# An antibody Fv against a DUF2383 domain-containing protein

The target was a DUF2383 domain-containing protein from Flavobacteriaceae.

Target sequence: METFSEEAEIKLNELIEKAIDAEKGFIKASIHVDNPKLKTFFNEKVIERNGYITELRDLLLTQGLDLEDDDDGRLSGILNRVWIDTKALFSLDSDESILEQVREGEKEAIKDYDEILNNHELNPDLRAMLLKQRDAIQASSNKIDYLEHID

Starting binder: VH: QVQLVQSGGGVVQPRRSLRLSCAASGFTFSKDLMHWVRQAPGKGLEWVAVIGRLESIKYYADSVKGRFTVSRDNSKNTLYLQMNSLRAEDTSVYYCARNPRPKRRRGSRLGPLDTWGQGTLVTVSS VL: QPVLTQPPSASGSPGQRVTISCSGSSSNIGRNYVNWYQQLPGTAPKLLIYSNNKRPSGVPDRFSGSKSGTSASLAISGLQSEDEAVYYCAARDSSLNGHVVFGGGTKLTVL

Backbone model:
Amino acid sequence: METFSEEAEIKLNELIEKAIDAEKGFIKASIHVDNPKLKTFFNEKVIERNGYITELRDLLLTQGLDLEDDDDGRLSGILNRVWIDTKALFSLDSDESILEQVREGEKEAIKDYDEILNNHELNPDLRAMLLKQRDAIQASSNKIDYLEHID
Amino acid sequence: QVQLVQSGGGVVQPRRSLRLSCAASGFTFSKDLMHWVRQAPGKGLEWVAVIGRLESIKYYADSVKGRFTVSRDNSKNTLYLQMNSLRAEDTSVYYCARNPRPKRRRGSRLGPLDTWGQGTLVTVSS
Amino acid sequence: QPVLTQPPSASGSPGQRVTISCSGSSSNIGRNYVNWYQQLPGTAPKLLIYSNNKRPSGVPDRFSGSKSGTSASLAISGLQSEDEAVYYCAARDSSLNGHVVFGGGTKLTVL
């Protein structure tokens, strides 16, 4: 029944905020790409990321690991970096370049999951959830790499 | 109007099973966490279980862990409590209760049980 | 044994002010919002106070809540006969996964 360090709580809440921003990035990618298969792929990622956000949020809230938002923007300042830069997506003019930007964001997401998994003690439910989500993101990232190298 | 209507109670022998239902209306059921709370005759409130908006998050009081299973069907707006291996001490009025949806982007503590069902009596006696 | 401690009873005359205490620990009241529930005889509990001191729509302003450290208090001013009920404090306990802990309840009698 051990609670986490304050640093772990901050990083878990940062992960949620980055996942919300990534969901928005996938929506924009789905609109911006021309290839219907890529539109479908990104729309599937939107649904998948929404599920991860919901699961993780409900877990953290039930375990008391969420942080209260405050007026000085503590979470805002921590989350100035995002996994998928939606402004950069608007400047891209090919499906290949959009897919590459998304692939780099997914690599950063995996790094953030791994940082938490490797550097903090987690209760078993949280560890299992993070690992499941991390593995799904890795599988999706492998598919992106594959799509870039076929044809 | 937000409403939770319960069913499925009754008198049952020890070691038997019952399933309680809680039908929701007047709100977007899939967006809220749900709880079960019970009250033994003449006693106070005892929390039983919580289920997240998806079925991946479920927690139970120690007194029912391994015997009770909470579940939900978001397409039918219905919450369930499967009660197995019932004991005399499980005799209670069982309430379902809504835990309003958490804010997506801002951190918040777990909110209140803002809407309660009417209660369902379960009596376990030989 | 309820995790949160409340007096088992309280009383007051109409028009008076009564307070109901609720004592917990650092893992529940100390870290989490306190909610209060009113249970009228023969009915389901009803949310009375949430997030320590907030009233849902339809709850009169003569009901108020406060929290300090690991303790909480419900105050009822202008006591009325319909306030006769059992009052429960509740909070989540951060040392327990997903658990909500309740006080034992305080039976309020209006004299």

Every structure and every effect on binding described here was predicted by computation, not measured.

## CDR-H3 and CDR-L3

The first variant combined H:Gly107Arg and L:Ser94Lys (H: and L: mark the binder's heavy and light chains, target residues have no prefix, and each chain is numbered sequentially). H:Gly107 had only grazed Arg57 and the target loop from Asp66 to Asp69, while L:Ser94 had brushed Gln63 and Gly64. The bottom line on this pair was that predicted binding hardly changed, so the starting design remained the running best. H:Arg107 rested against Leu67, and L:Lys94 just reached Glu2 and Thr3. H:Arg105 lost its salt bridge to Glu17, which may have offset the added packing.

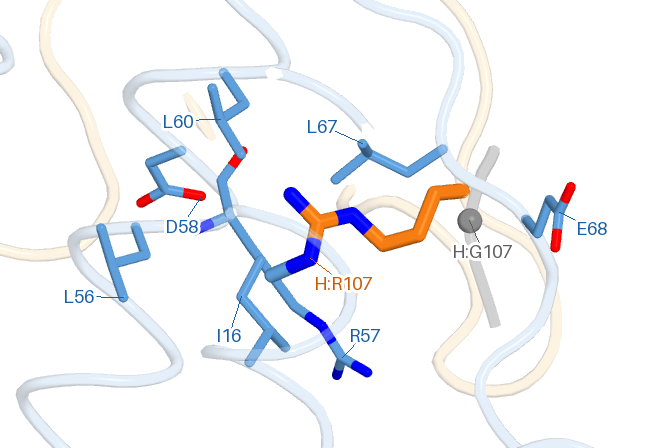
H:Gly107Arg, with the old residue in gray, the new one in orange, and target residues including Arg57, Leu67 and Glu68 in blue. Only one of the repeated predictions is pictured each time, with dashes for its possible hydrogen bonds; only those that persist from model to model count as bonds in the text.

H:Ser108Asn and H:Pro112Ile came next. H:Ser108 had made a backbone hydrogen bond to Asp66, and H:Pro112 had no lasting contact with the target. The short version was much better predicted binding, and this variant became the running best. Neither new residue touched the target steadily, but the binder shifted, bringing H:Leu33 against Leu61 and H:Leu110 against Thr62. H:Tyr59 lost its hydrogen bond to Gln63, and H:Arg105 released Glu17 and Ile20. The mutations may have reshaped CDR-H3 to allow better nonpolar packing, though their contributions could not be separated.

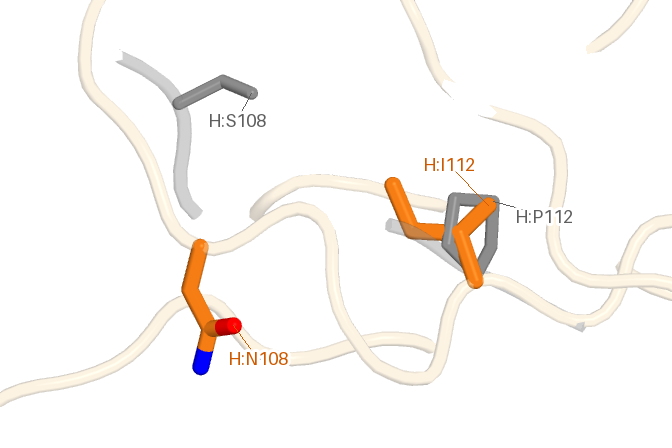
H:Ser108Asn and H:Pro112Ile, with the old binder overlaid on the new pose and no target residue near enough to draw.

H:Arg105Asp was paired with L:Asn97Val. H:Arg105 by then only skimmed Asp66 and Glu68, and L:Asn97 lightly touched Thr62, Gln63 and Asp125. Relative to the running best, the pair made an equivalent predicted binder, and it was not kept. H:Asp105 found no steady partner, while L:Val97 lay against Glu2 and made a backbone hydrogen bond to it. Both original residues had been peripheral, which probably left little to lose.

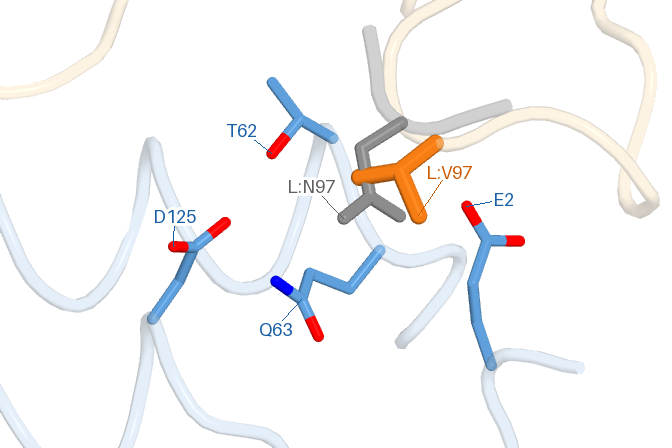
L:Asn97Val with target residues Glu2, Thr62, Gln63 and Asp125.

## CDR-H2 and the surrounding loops

The next variant carried H:Ile57His and L:Gly98Lys. H:Ile57 had nestled against Asp58, Leu59 and Met129, and L:Gly98 had shared a backbone-to-backbone hydrogen bond with Thr62. With both mutations in the binder, the complex was expected to be far less stable, and they were discarded. The variant could not be placed reliably on the target, so its contacts were unknown. A polar histidine may have suited the greasy Leu59 and Met129 patch poorly, or lysine may have crowded a close approach between backbones.

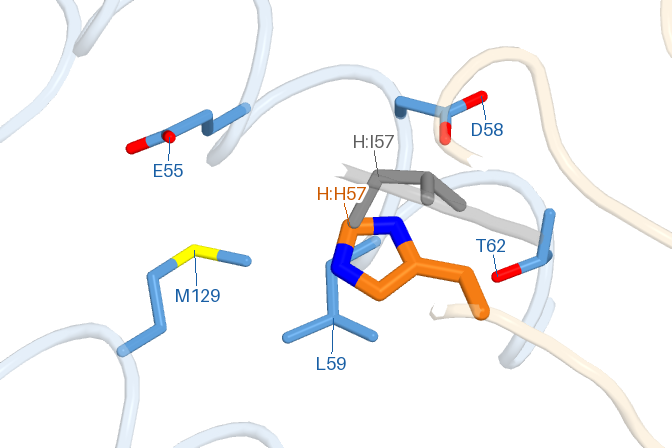
H:Ile57His with target residues including Asp58, Leu59 and Met129.

H:Asp32Tyr and L:Tyr33Gly altered CDR-H1 and CDR-L1, at positions with no persistent target contact. The predicted annotation for this pair was affinity-enhancing, and both mutations entered the running best. The new residues also stayed off the target, but H:Arg101 gained a salt bridge to Asp70 and H:Arg104 settled against Glu68. Removing a negative charge might have helped against this acidic target, or the loops might have adjusted around CDR-H3. Neither mutation was tested alone.

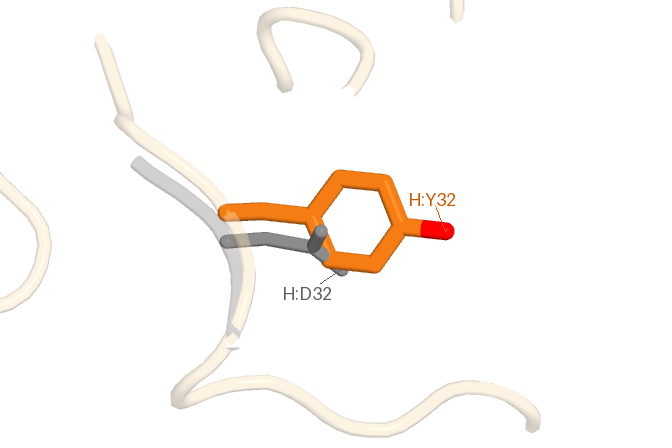
H:Asp32Tyr, with no target residue close enough to show.

H:Gly52Asn and H:Arg53Tyr changed adjacent CDR-H2 residues. H:Gly52 had only grazed Asp58. H:Arg53 had leaned on Thr54 and Asp58, holding the latter through both a salt bridge and a backbone hydrogen bond. This pair amounted to a large downgrade in predicted binding, and the running best stood. No dependable arrangement of the complex emerged. Tyrosine could not supply arginine's charge, and asparagine may not have fitted in glycine's place, so either could have been responsible.

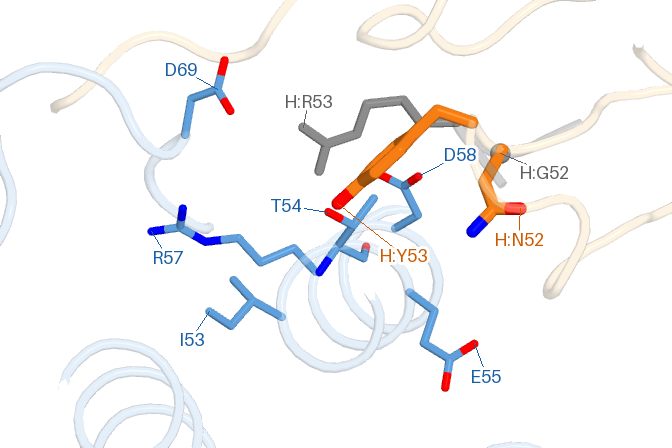
H:Gly52Asn and H:Arg53Tyr overlaid on the earlier pose, with target residues including Thr54, Arg57 and Asp58.

H:Arg53Lys then changed that same partner of Thr54 and Asp58 on its own. The bottom line was essentially unaffected predicted binding, so arginine stayed. Lysine preserved the packing, backbone hydrogen bond and salt bridge, and added a bridge to Glu68. Elsewhere, contacts were traded: H:Arg104 gained a hydrogen bond to Asn13, for example, while H:Arg101 lost Asp70. A long, positively charged side chain appeared sufficient here, whether arginine or lysine.

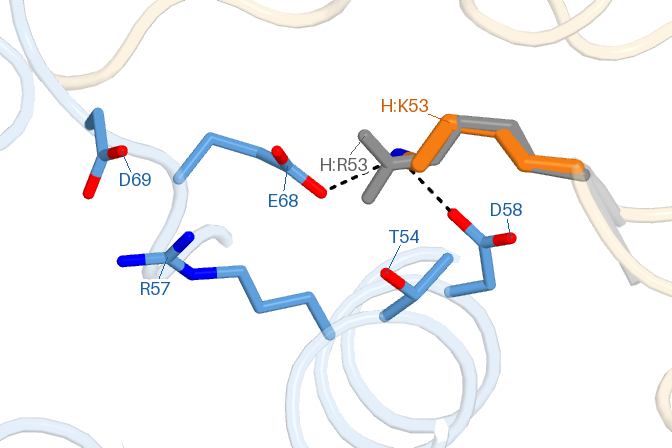
H:Arg53Lys with target residues including Thr54, Asp58 and Glu68.

H:Arg53Val was combined with H:Arg104Pro. H:Arg53 had bridged to Asp58, while H:Arg104 had lain along Glu68 and formed a salt bridge with it. In short, predicted binding was much worse, and the variant was dropped. H:Val53 still touched Thr54 and kept the backbone bond to Asp58, and H:Pro104 still touched Glu68, but both salt bridges vanished. H:Ser56 also lost its hydrogen bond to Glu55. Lost charge pairing was a plausible cause, although proline could also have constrained CDR-H3.

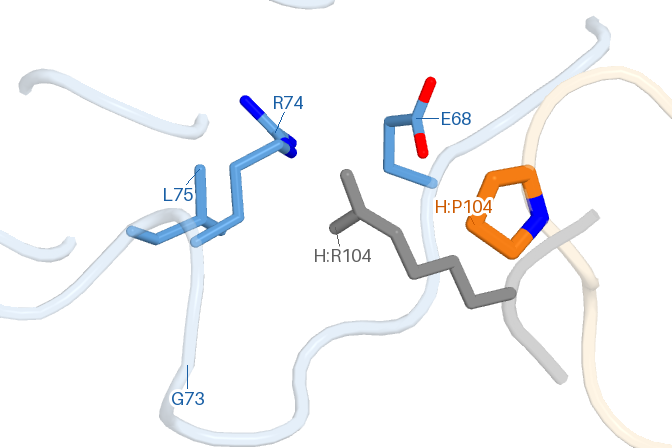
H:Arg104Pro with target residues Glu68, Gly73, Arg74 and Leu75.

## Around the target's Asp58, Leu61 and acidic loop

H:Pro102Ala replaced a CDR-H3 residue that had sat against Leu61. Relative to the running best, it gave a comparable binder in the prediction and was not adopted. Alanine only brushed Asp66, and H:Arg104 lost its packing on Glu68. However, H:Arg109 moved against Leu61 and L:Arg92 bonded to the Thr62 backbone, suggesting that other residues compensated.

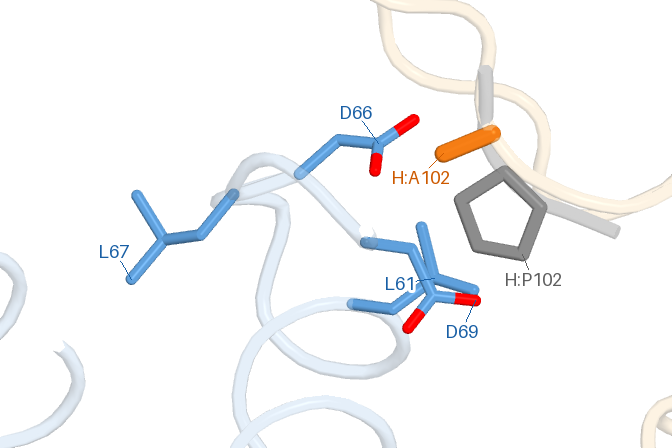
H:Pro102Ala with target residues Leu61, Asp66, Leu67 and Asp69.

H:Gly52Arg came with L:Ser95Asp. The glycine had made only glancing contact with Asp58, as had the serine with Glu2. Once the binder acquired these mutations, the modelled complex was far less stable, so neither was kept. No trustworthy placement was available to inspect. Both variants that replaced H:Gly52 fared badly, hinting that this position needed glycine's small size or backbone freedom, even with an acidic partner nearby for arginine. Each carried a second mutation, however.

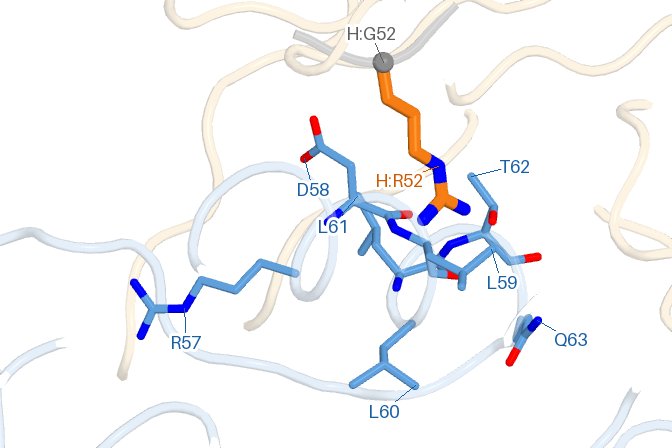
H:Gly52Arg overlaid on the earlier pose, with target residues Arg57 through Gln63.

H:Arg105Gln changed a residue that no longer had any steady target contact. Its computed annotation was affinity-enhancing, and it joined the running best. Glutamine made no lasting contact either. H:Arg53 gained a salt bridge to Glu68, H:Pro102 replaced H:Arg104 in packing against that residue, and H:Arg101 lost its bridge to Asp70. The benefit therefore seemed indirect. Simply removing arginine might not have explained it, since aspartate here had brought no gain, albeit in an earlier design and alongside another mutation.

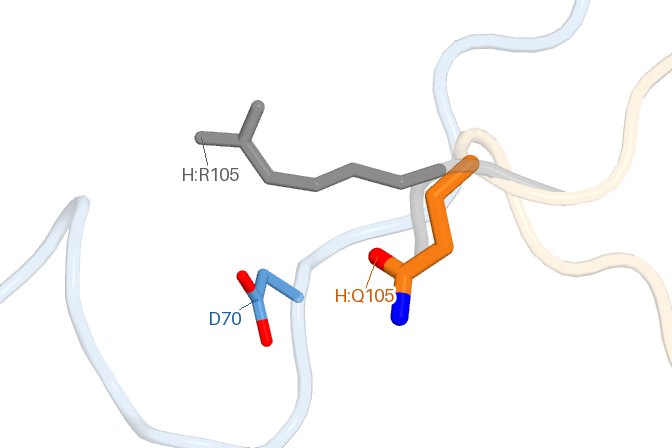
H:Arg105Gln with target residue Asp70.

H:Ser56Ala removed a hydroxyl that had hydrogen-bonded to Glu55. It was best thought of as neutral for predicted binding, and serine was retained. Alanine rested against Glu55 instead. The hydrogen bond probably contributed little, as often happens where water can satisfy the same groups.

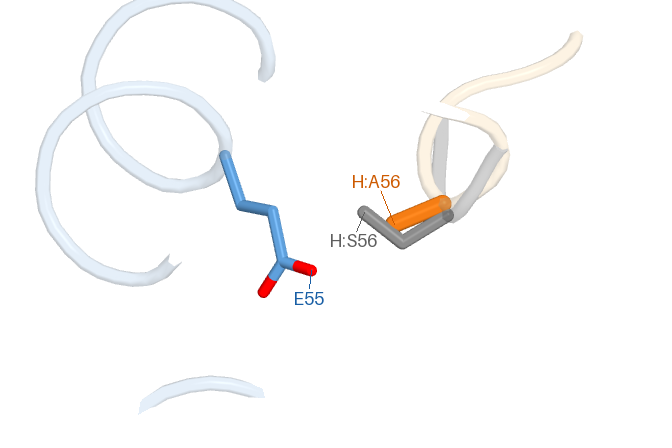
H:Ser56Ala with target residue Glu55.

H:Leu33Met was tried with H:Arg53Ser. H:Leu33 had pressed against Asp58 and Leu61, while H:Arg53 had touched Thr54 and bridged to Asp58 and Glu68. The bottom line was poorer predicted binding, leaving the running best unchanged. Methionine kept leucine's contacts, and serine hydrogen-bonded to Asp58 but could form neither salt bridge. H:Ile57 also lost contact with Met129. The missing charge at H:53 was the likelier cause, although this variant did not isolate it.

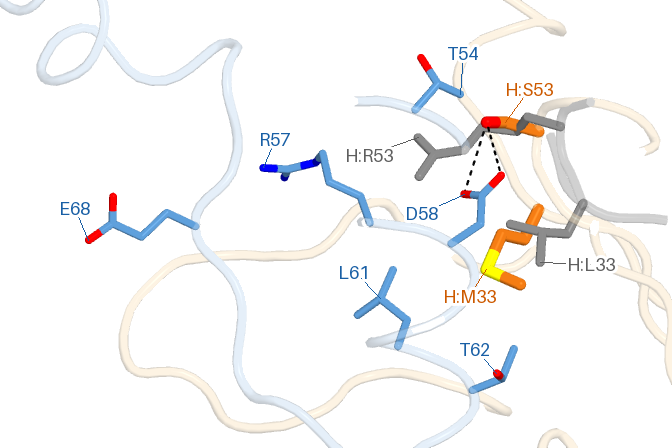
H:Arg53Ser and H:Leu33Met with target residues including Thr54, Asp58, Leu61 and Glu68.

H:Pro102Val replaced a proline that by then lay against both Leu61 and Glu68. The short version was no real change in expected binding, and proline stayed. Valine had no steady contact, and H:Asn108 lost its packing on Leu61, but H:Arg109 covered Leu61 and bridged to Asp66. As with alanine, the loop seemed able to redistribute its contacts.

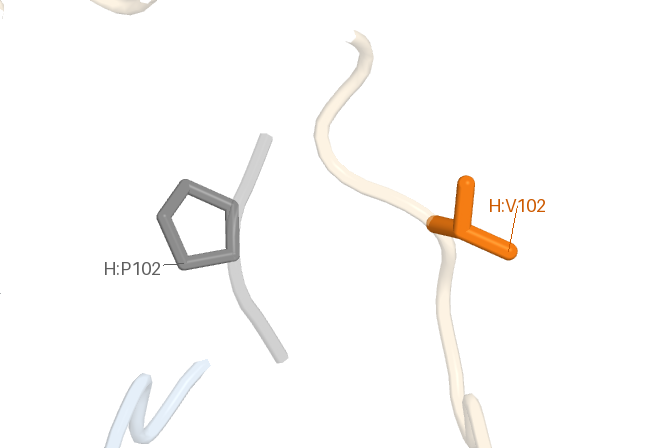
H:Pro102Val, with the old binder overlaid on the new pose and no target residue near enough to draw.

## The interface as a whole

The overall best design carried H:Asp32Tyr, H:Arg105Gln, H:Ser108Asn, H:Pro112Ile and L:Tyr33Gly. It was predicted to bind far better than the starting design, with a confidently modelled interface.

Final binder: VH: QVQLVQSGGGVVQPRRSLRLSCAASGFTFSKYLMHWVRQAPGKGLEWVAVIGRLESIKYYADSVKGRFTVSRDNSKNTLYLQMNSLRAEDTSVYYCARNPRPKRQRGNRLGILDTWGQGTLVTVSS VL: QPVLTQPPSASGSPGQRVTISCSGSSSNIGRNGVNWYQQLPGTAPKLLIYSNNKRPSGVPDRFSGSKSGTSASLAISGLQSEDEAVYYCAARDSSLNGHVVFGGGTKLTVL

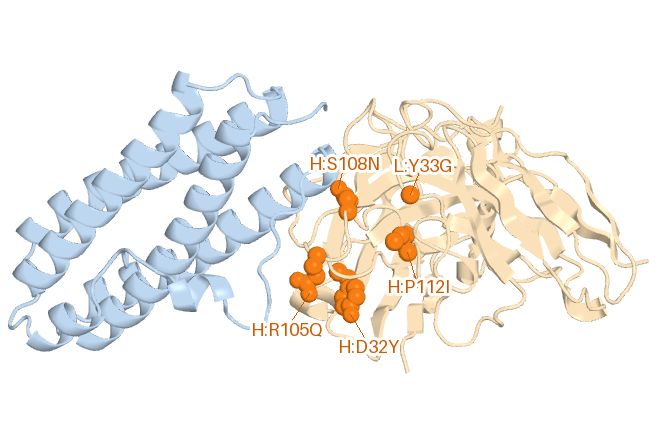
The whole final complex, with the target in pale blue, the binder in pale orange, and side chains that differ from the start as orange spheres.

The predictions favored a long, positive side chain at H:53, either arginine or lysine, facing Asp58 and Glu68. Around it, the best design placed nonpolar residues on the target's helical surface: H:Leu54 on Gly51 and Thr54, H:Ile57 on Leu59 and Met129, and H:Leu33 and H:Leu110 on Leu61. Hydrogen bonds joined H:Asn108 to the Leu61 backbone, L:Gly98 to the Thr62 backbone, H:Arg104 to Asn13 and the Leu67 backbone, and both H:Tyr59 and L:Asn97 to Asp125.

The predicted gains came from residues that made no steady contact when introduced, which suggested that the loops' shape or charge mattered as well. H:56 tolerated alanine, and H:102 tolerated alanine or valine. On the evidence of paired mutations, the predictions favored keeping glycine at H:52 and L:98 and isoleucine at H:57, and avoiding an uncharged residue at H:53.